# Side-chain substitutions in a minibinder against ribonuclease P protein component 2

The target was ribonuclease P protein component 2 from a Candidatus Bathyarchaeota archaeon.

Target sequence: MRDKVRRRYFALKIDSNEKISQKEFMDAVWETILRLYGEYGASKMGLTLINYDADKGLAIIRATHTEIDKFRAAIAFITGMAAKPAAVRIITVSGTLKALHKKIGIKTH

Starting binder sequence: MTAKEAAKILNKYADKLGELYAAFFGSSDGKEKKKIEKQIRKNGRIAMKMLIKWLELEAKEAAEAKNQ

Predicted structure:
């Protein structure tokens, strides 16, 4: 089947007792993905950080839809960021950013 | 077992781990945190076994697909 490459948008919550910067978060995401799936697997993810709010511990990442299961799994195995205890959970996933914002209640009215 | 079936089981455990971590960081009771840590370790071991199985099944299925 030759469908267009589709994207999915993930709303993620970072749980930690410490504030996690954007760089610390993305470094941990990529390090975990590389450890689990290698460079080839990582290259297929199509990850783009869309938004990051360190004060609220919220992130929005876009990924290639065929890789969503691998991305979900990688998120579950993150246990720390820059030696700070931290974990990430998926709040919701949507096919468009607009639908994602509506689901997570971001006040974009 | 197929790769798709393995991925579904893995996702179930991944979701459970996310819930457990949210409960861990949301708790102020050291005794409760220790109980949650035990559940995290138990579910994490299962999740890792399923991840390995899933990756093996994906590789096998990809190789079989090329063998047309």

All structures and binding effects described here were computed, and none was measured.

## The target's strands and helical face

The first mutant, G18D in the binder's first helix, was predicted to bind far more weakly than the starting design. Glycine had only grazed the target's R89, and with aspartate the complex could not be modelled reliably. A carboxylate might seem a natural partner for arginine, but there may have been no room for it. The starting design remained the template, the best design so far.

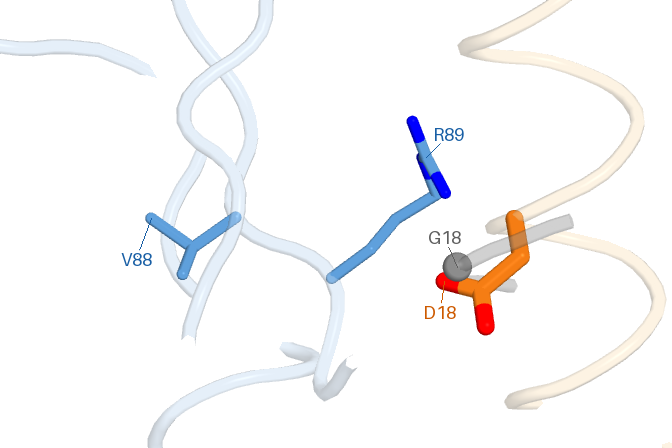
G18D near target V88 and R89, with the old side chain in gray, the new one in orange and target residues in blue. The close-ups each come from a single predicted structure, whose polar contacts are dashed; some don't hold up in repeat predictions, and the text doesn't count them.

L51W, in the binder's second helix, was predicted to bind more tightly. Leucine had rested against the target's L36 and F77. Tryptophan kept those contacts and also reached the target's Y37, touching it and forming a hydrogen bond. An indole offers both a broad nonpolar face and a donor, which probably suited this aromatic patch. This mutant became the template.

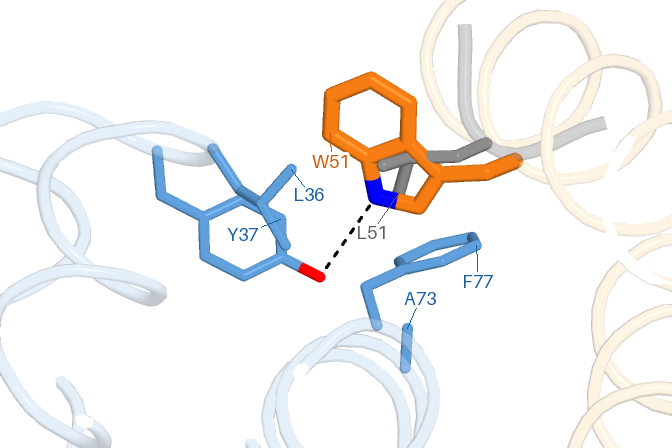
L51W with target L36, Y37, A73 and F77.

With W51Y, predicted binding was much weaker. Tyrosine still met the target's L36 and F77 and hydrogen-bonded to the L36 backbone, but it lost Y37 altogether. Elsewhere, binder A7 and N11 gained contacts with target D69 and R72, respectively. Those gains apparently could not replace the indole's fit, and W51 stayed.

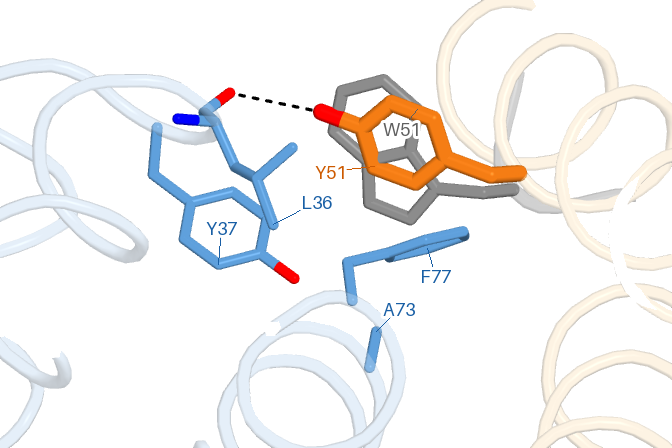
W51Y with target L36, Y37, A73 and F77.

Back on the first helix, the A22L mutant was predicted to bind far more weakly. Alanine had sat against R89 on a target strand, while leucine left the binder without a dependable placement. A branched, nonpolar side chain may have fitted poorly beside that charged residue. The template kept its alanine.

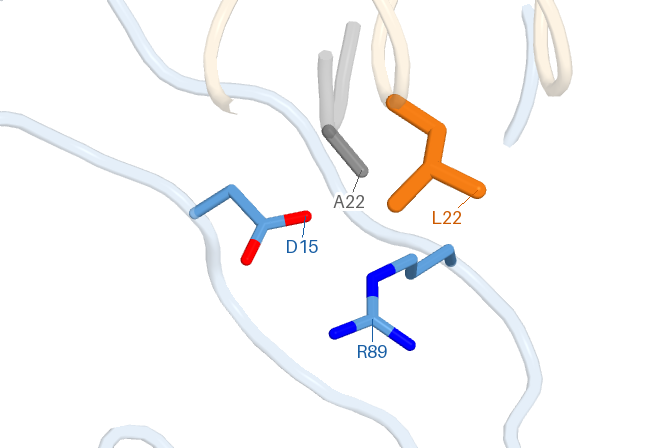
A22L with target D15 and R89.

W51V was also expected to bind much more weakly. No trustworthy complex emerged, so its contacts could not be read. Valine is short and has no side-chain donor, and it presumably could not span the target's L36, Y37 and F77 as tryptophan had. It was not kept.

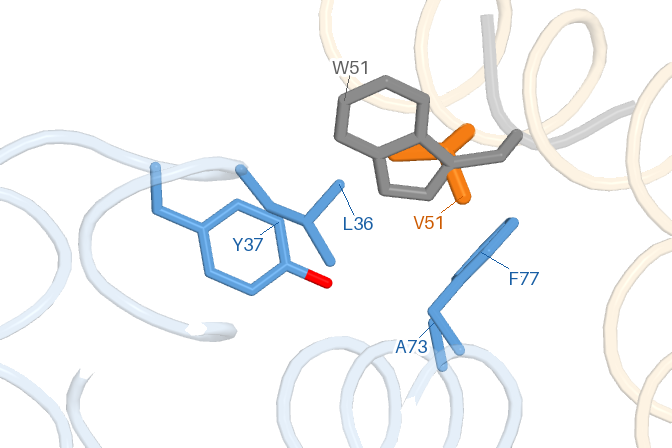
W51V with target L36, Y37, A73 and F77.

## The target's loops and the surfaces beside them

F25Y, on the binder's first helix, gave tighter predicted binding. Phenylalanine had lain against the target's D15, S16, P85 and A86. Tyrosine touched N17 in place of P85, kept the other contacts and added a hydrogen bond to the A86 backbone. Loops often leave backbone groups free to meet a hydroxyl, which may have helped here. Y25 joined W51 in the template.

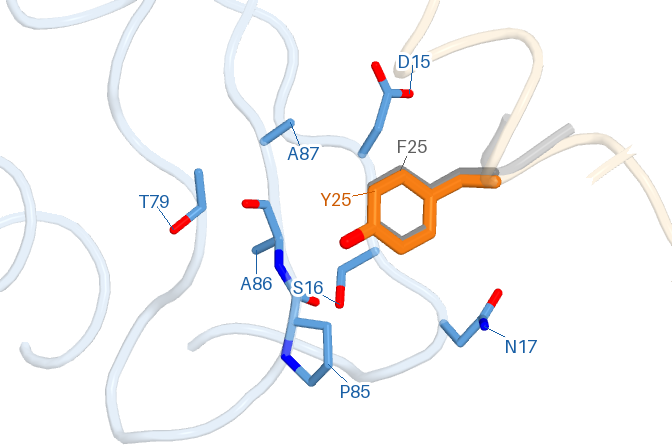
F25Y with target D15, S16, N17, P85 and A86.

The W51I mutant was predicted to bind far more weakly than this template. As with valine, its position on the target was uncertain. Isoleucine is nonpolar, but it branches close to the backbone and lacks the indole's reach and its ability to bond to target Y37. Greasiness alone seemed insufficient, and tryptophan was retained.

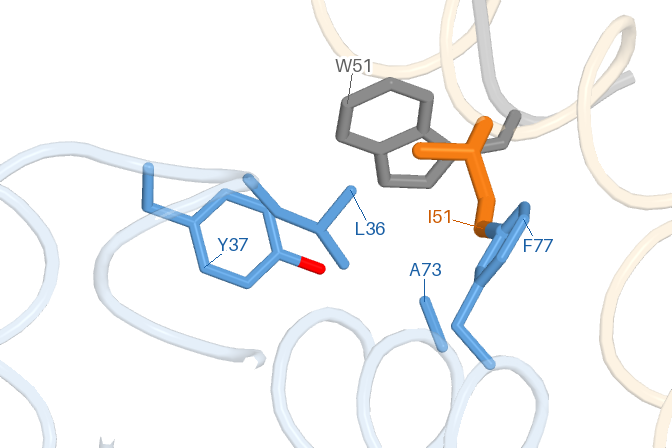
W51I with target L36, Y37, A73 and F77.

A22K was predicted to bind more tightly. Like alanine, lysine touched the target's R89, but it also brought a positive charge close to that positive side chain. The contacts did not explain the gain. Lysine's flexible, unbranched chain may have found room where leucine could not. K22 was carried forward.

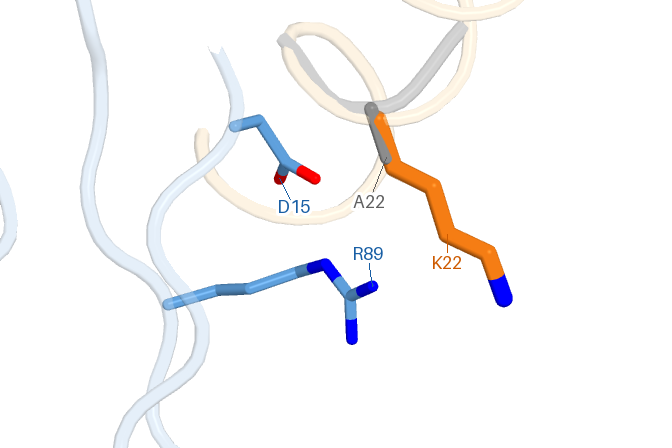
A22K with target D15 and R89.

Tighter binding was also predicted for N11F, nearer the start of the first helix. Asparagine had hydrogen-bonded to the target's D69. Phenylalanine gave up that bond and lay across D69, R72 and A73 on a target helix. Even charged side chains have nonpolar stems, and covering these together with an alanine was probably worth more than an exposed hydrogen bond. The template now carried F11, K22, Y25 and W51.

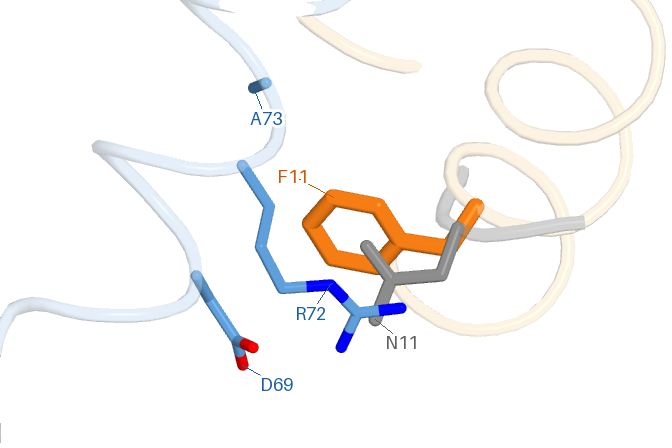
N11F with target D69, R72 and A73.

## Around target A76 and F77

A47L, on the binder's second helix, left predicted binding about the same. Alanine had touched the target's F77, and leucine reached A76 as well. The site evidently had space for a larger nonpolar group, although the added contact brought no clear benefit. A47 remained in the template.

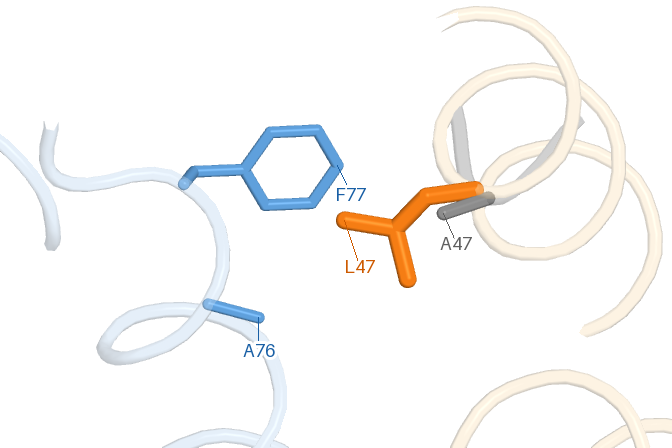
A47L with target A76 and F77.

For L17D, on the first helix, the prediction was much weaker binding. Both leucine and aspartate only brushed the target's A76, and binder Y25 gained a contact with target N17, so the contacts offered little explanation. Aspartate may have put a charge in nonpolar surroundings or destabilized the binder's own helix. Leucine stayed.

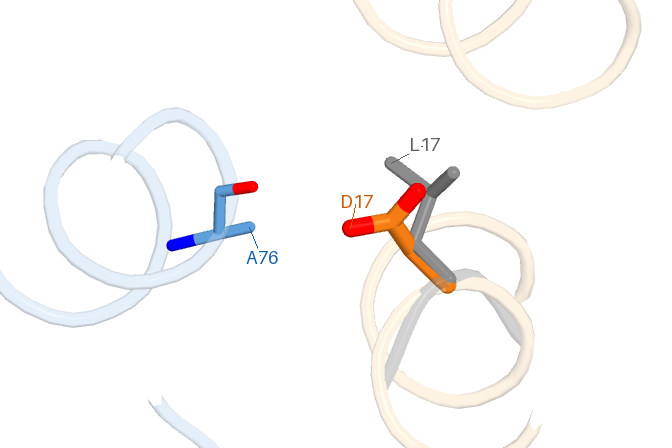
L17D with target A76.

The A47G mutant was predicted to bind far more weakly. Without alanine's methyl group, the position scarcely reached the target's F77. Binder L17 now met F77, and binder W51 gained target A73 and A74, suggesting that the interface had shifted. The lost methyl and glycine's poor helix-forming tendency could both have contributed. The substitution was dropped.

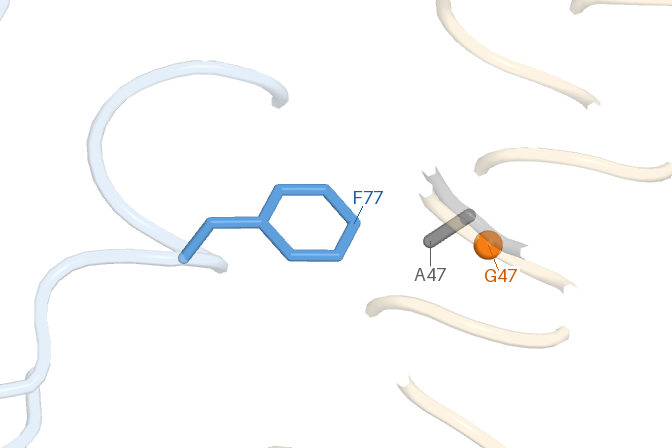
A47G with target F77.

## The binder's aromatic residues and second helix

Y21V, on the first helix, was predicted to bind much more weakly as well. Tyrosine had leaned on A87 in a target strand, and valine touched both A87 and D15. Meanwhile, binder Y25 gained a contact with target N17 and lost its packing against A86. The large ring at 21 may therefore have helped seat its neighbour, and the template kept it.

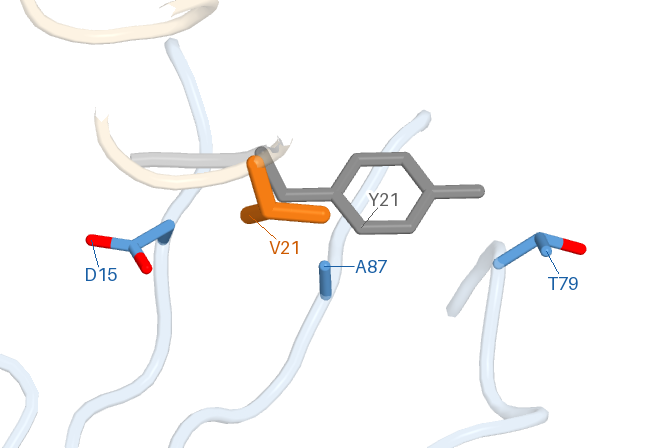
Y21V with target D15, T79 and A87.

Predicted binding was far weaker with Y25S. Serine touched only the target's D15, giving up S16, P85, A86 and the backbone hydrogen bond. A new bond from binder Y21 to the backbone of target A76 did not make up the difference. A hydroxyl without the ring was probably too small to cover these loops, so Y25 stayed.

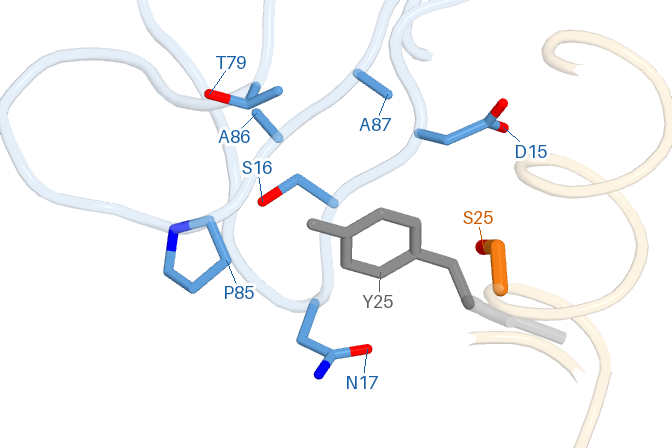
Y25S with target D15, S16, P85 and A86.

A47E produced a mutant predicted to bind far more weakly. Alanine had rested on the target's F77, whereas glutamate gave no reliable arrangement of the two proteins. Since the larger leucine had been tolerated, charge beside the aromatic ring was a likelier cause than size. The template was unchanged.

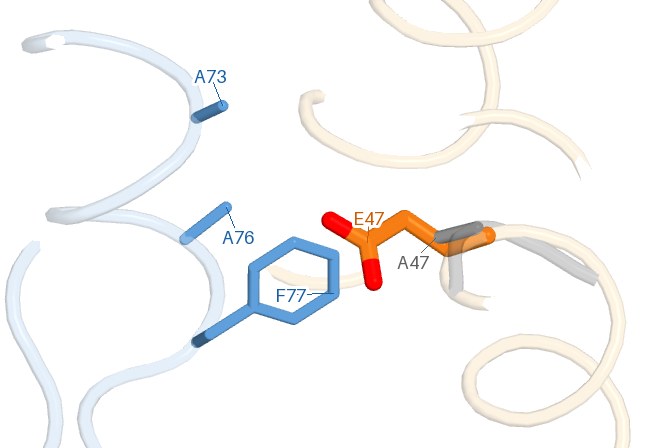
A47E, laid onto the template's pose, with target A73, A76 and F77.

At the next position, M48F was expected to bind about as tightly as the template. Methionine and phenylalanine both lay against the target's F77, and the ring found no new partner. Either nonpolar side chain appeared adequate, and M48 was retained.

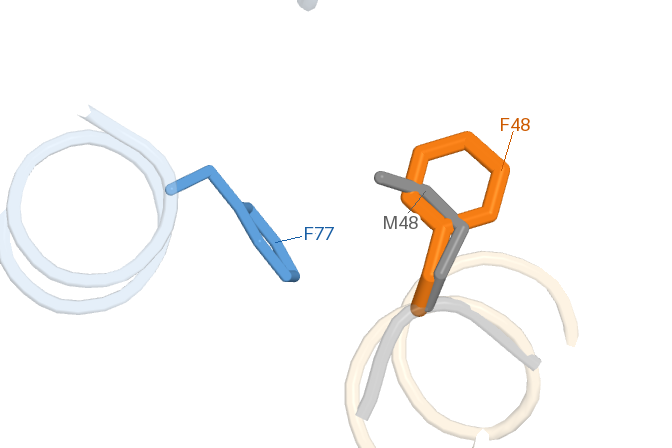
M48F with target F77.

The reversion Y25F made little difference to predicted binding. Phenylalanine kept the contacts with target D15, S16, P85 and A86 and lost only the hydrogen bond to the A86 backbone. That tempered the earlier reading of F25Y: in this template, the ring seemed to matter much more than the hydroxyl. Y25 was left in place.

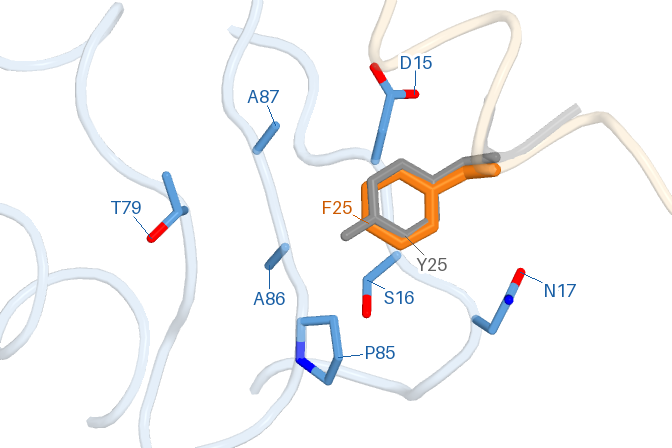
Y25F with target D15, S16, P85 and A86.

## The interface as a whole

The best design carried N11F, A22K, F25Y and L51W. It was predicted to bind far more tightly than the starting design, and its interface was modelled with confidence.

Final binder sequence: MTAKEAAKILFKYADKLGELYKAFYGSSDGKEKKKIEKQIRKNGRIAMKMWIKWLELEAKEAAEAKNQ

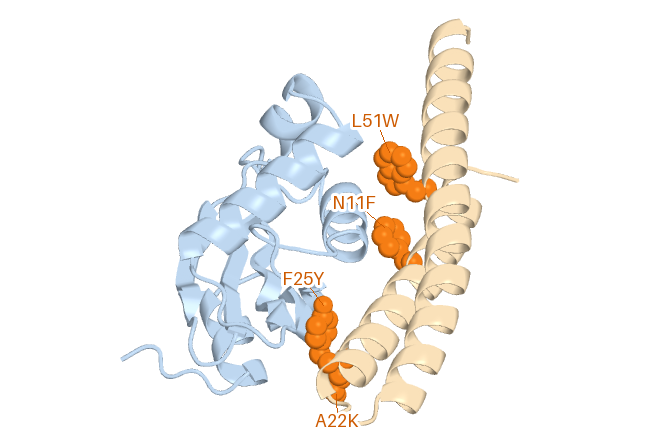
The whole final complex, with the target in pale blue, the binder in pale orange and side chains that differ from the start as orange spheres.

On the target's helical face, the predictions favored large aromatic side chains. Binder position 51 did best with tryptophan, which covered target L36, Y37 and F77 and hydrogen-bonded to Y37. Position 11 preferred phenylalanine to asparagine over target D69, R72 and A73. Target F77 suited nonpolar neighbours: alanine or leucine at binder position 47, and methionine or phenylalanine at 48. Binder W54 against target D69 and K70, and L55 against target Y37, completed this face but were never varied.

Along the target's strands and loops, the predictions favored tyrosine at binder position 21, against target A87, and either tyrosine or phenylalanine at 25, over target D15, S16, P85 and A86. Lysine was the best residue tried at binder position 22, despite the like charge of target R89.

The predictions argued against acidic residues at binder positions 17, 18 and 47, leucine at 22 and glycine at 47. They also disfavored shrinking the rings to valine at 21, serine at 25, or tyrosine, valine or isoleucine at 51.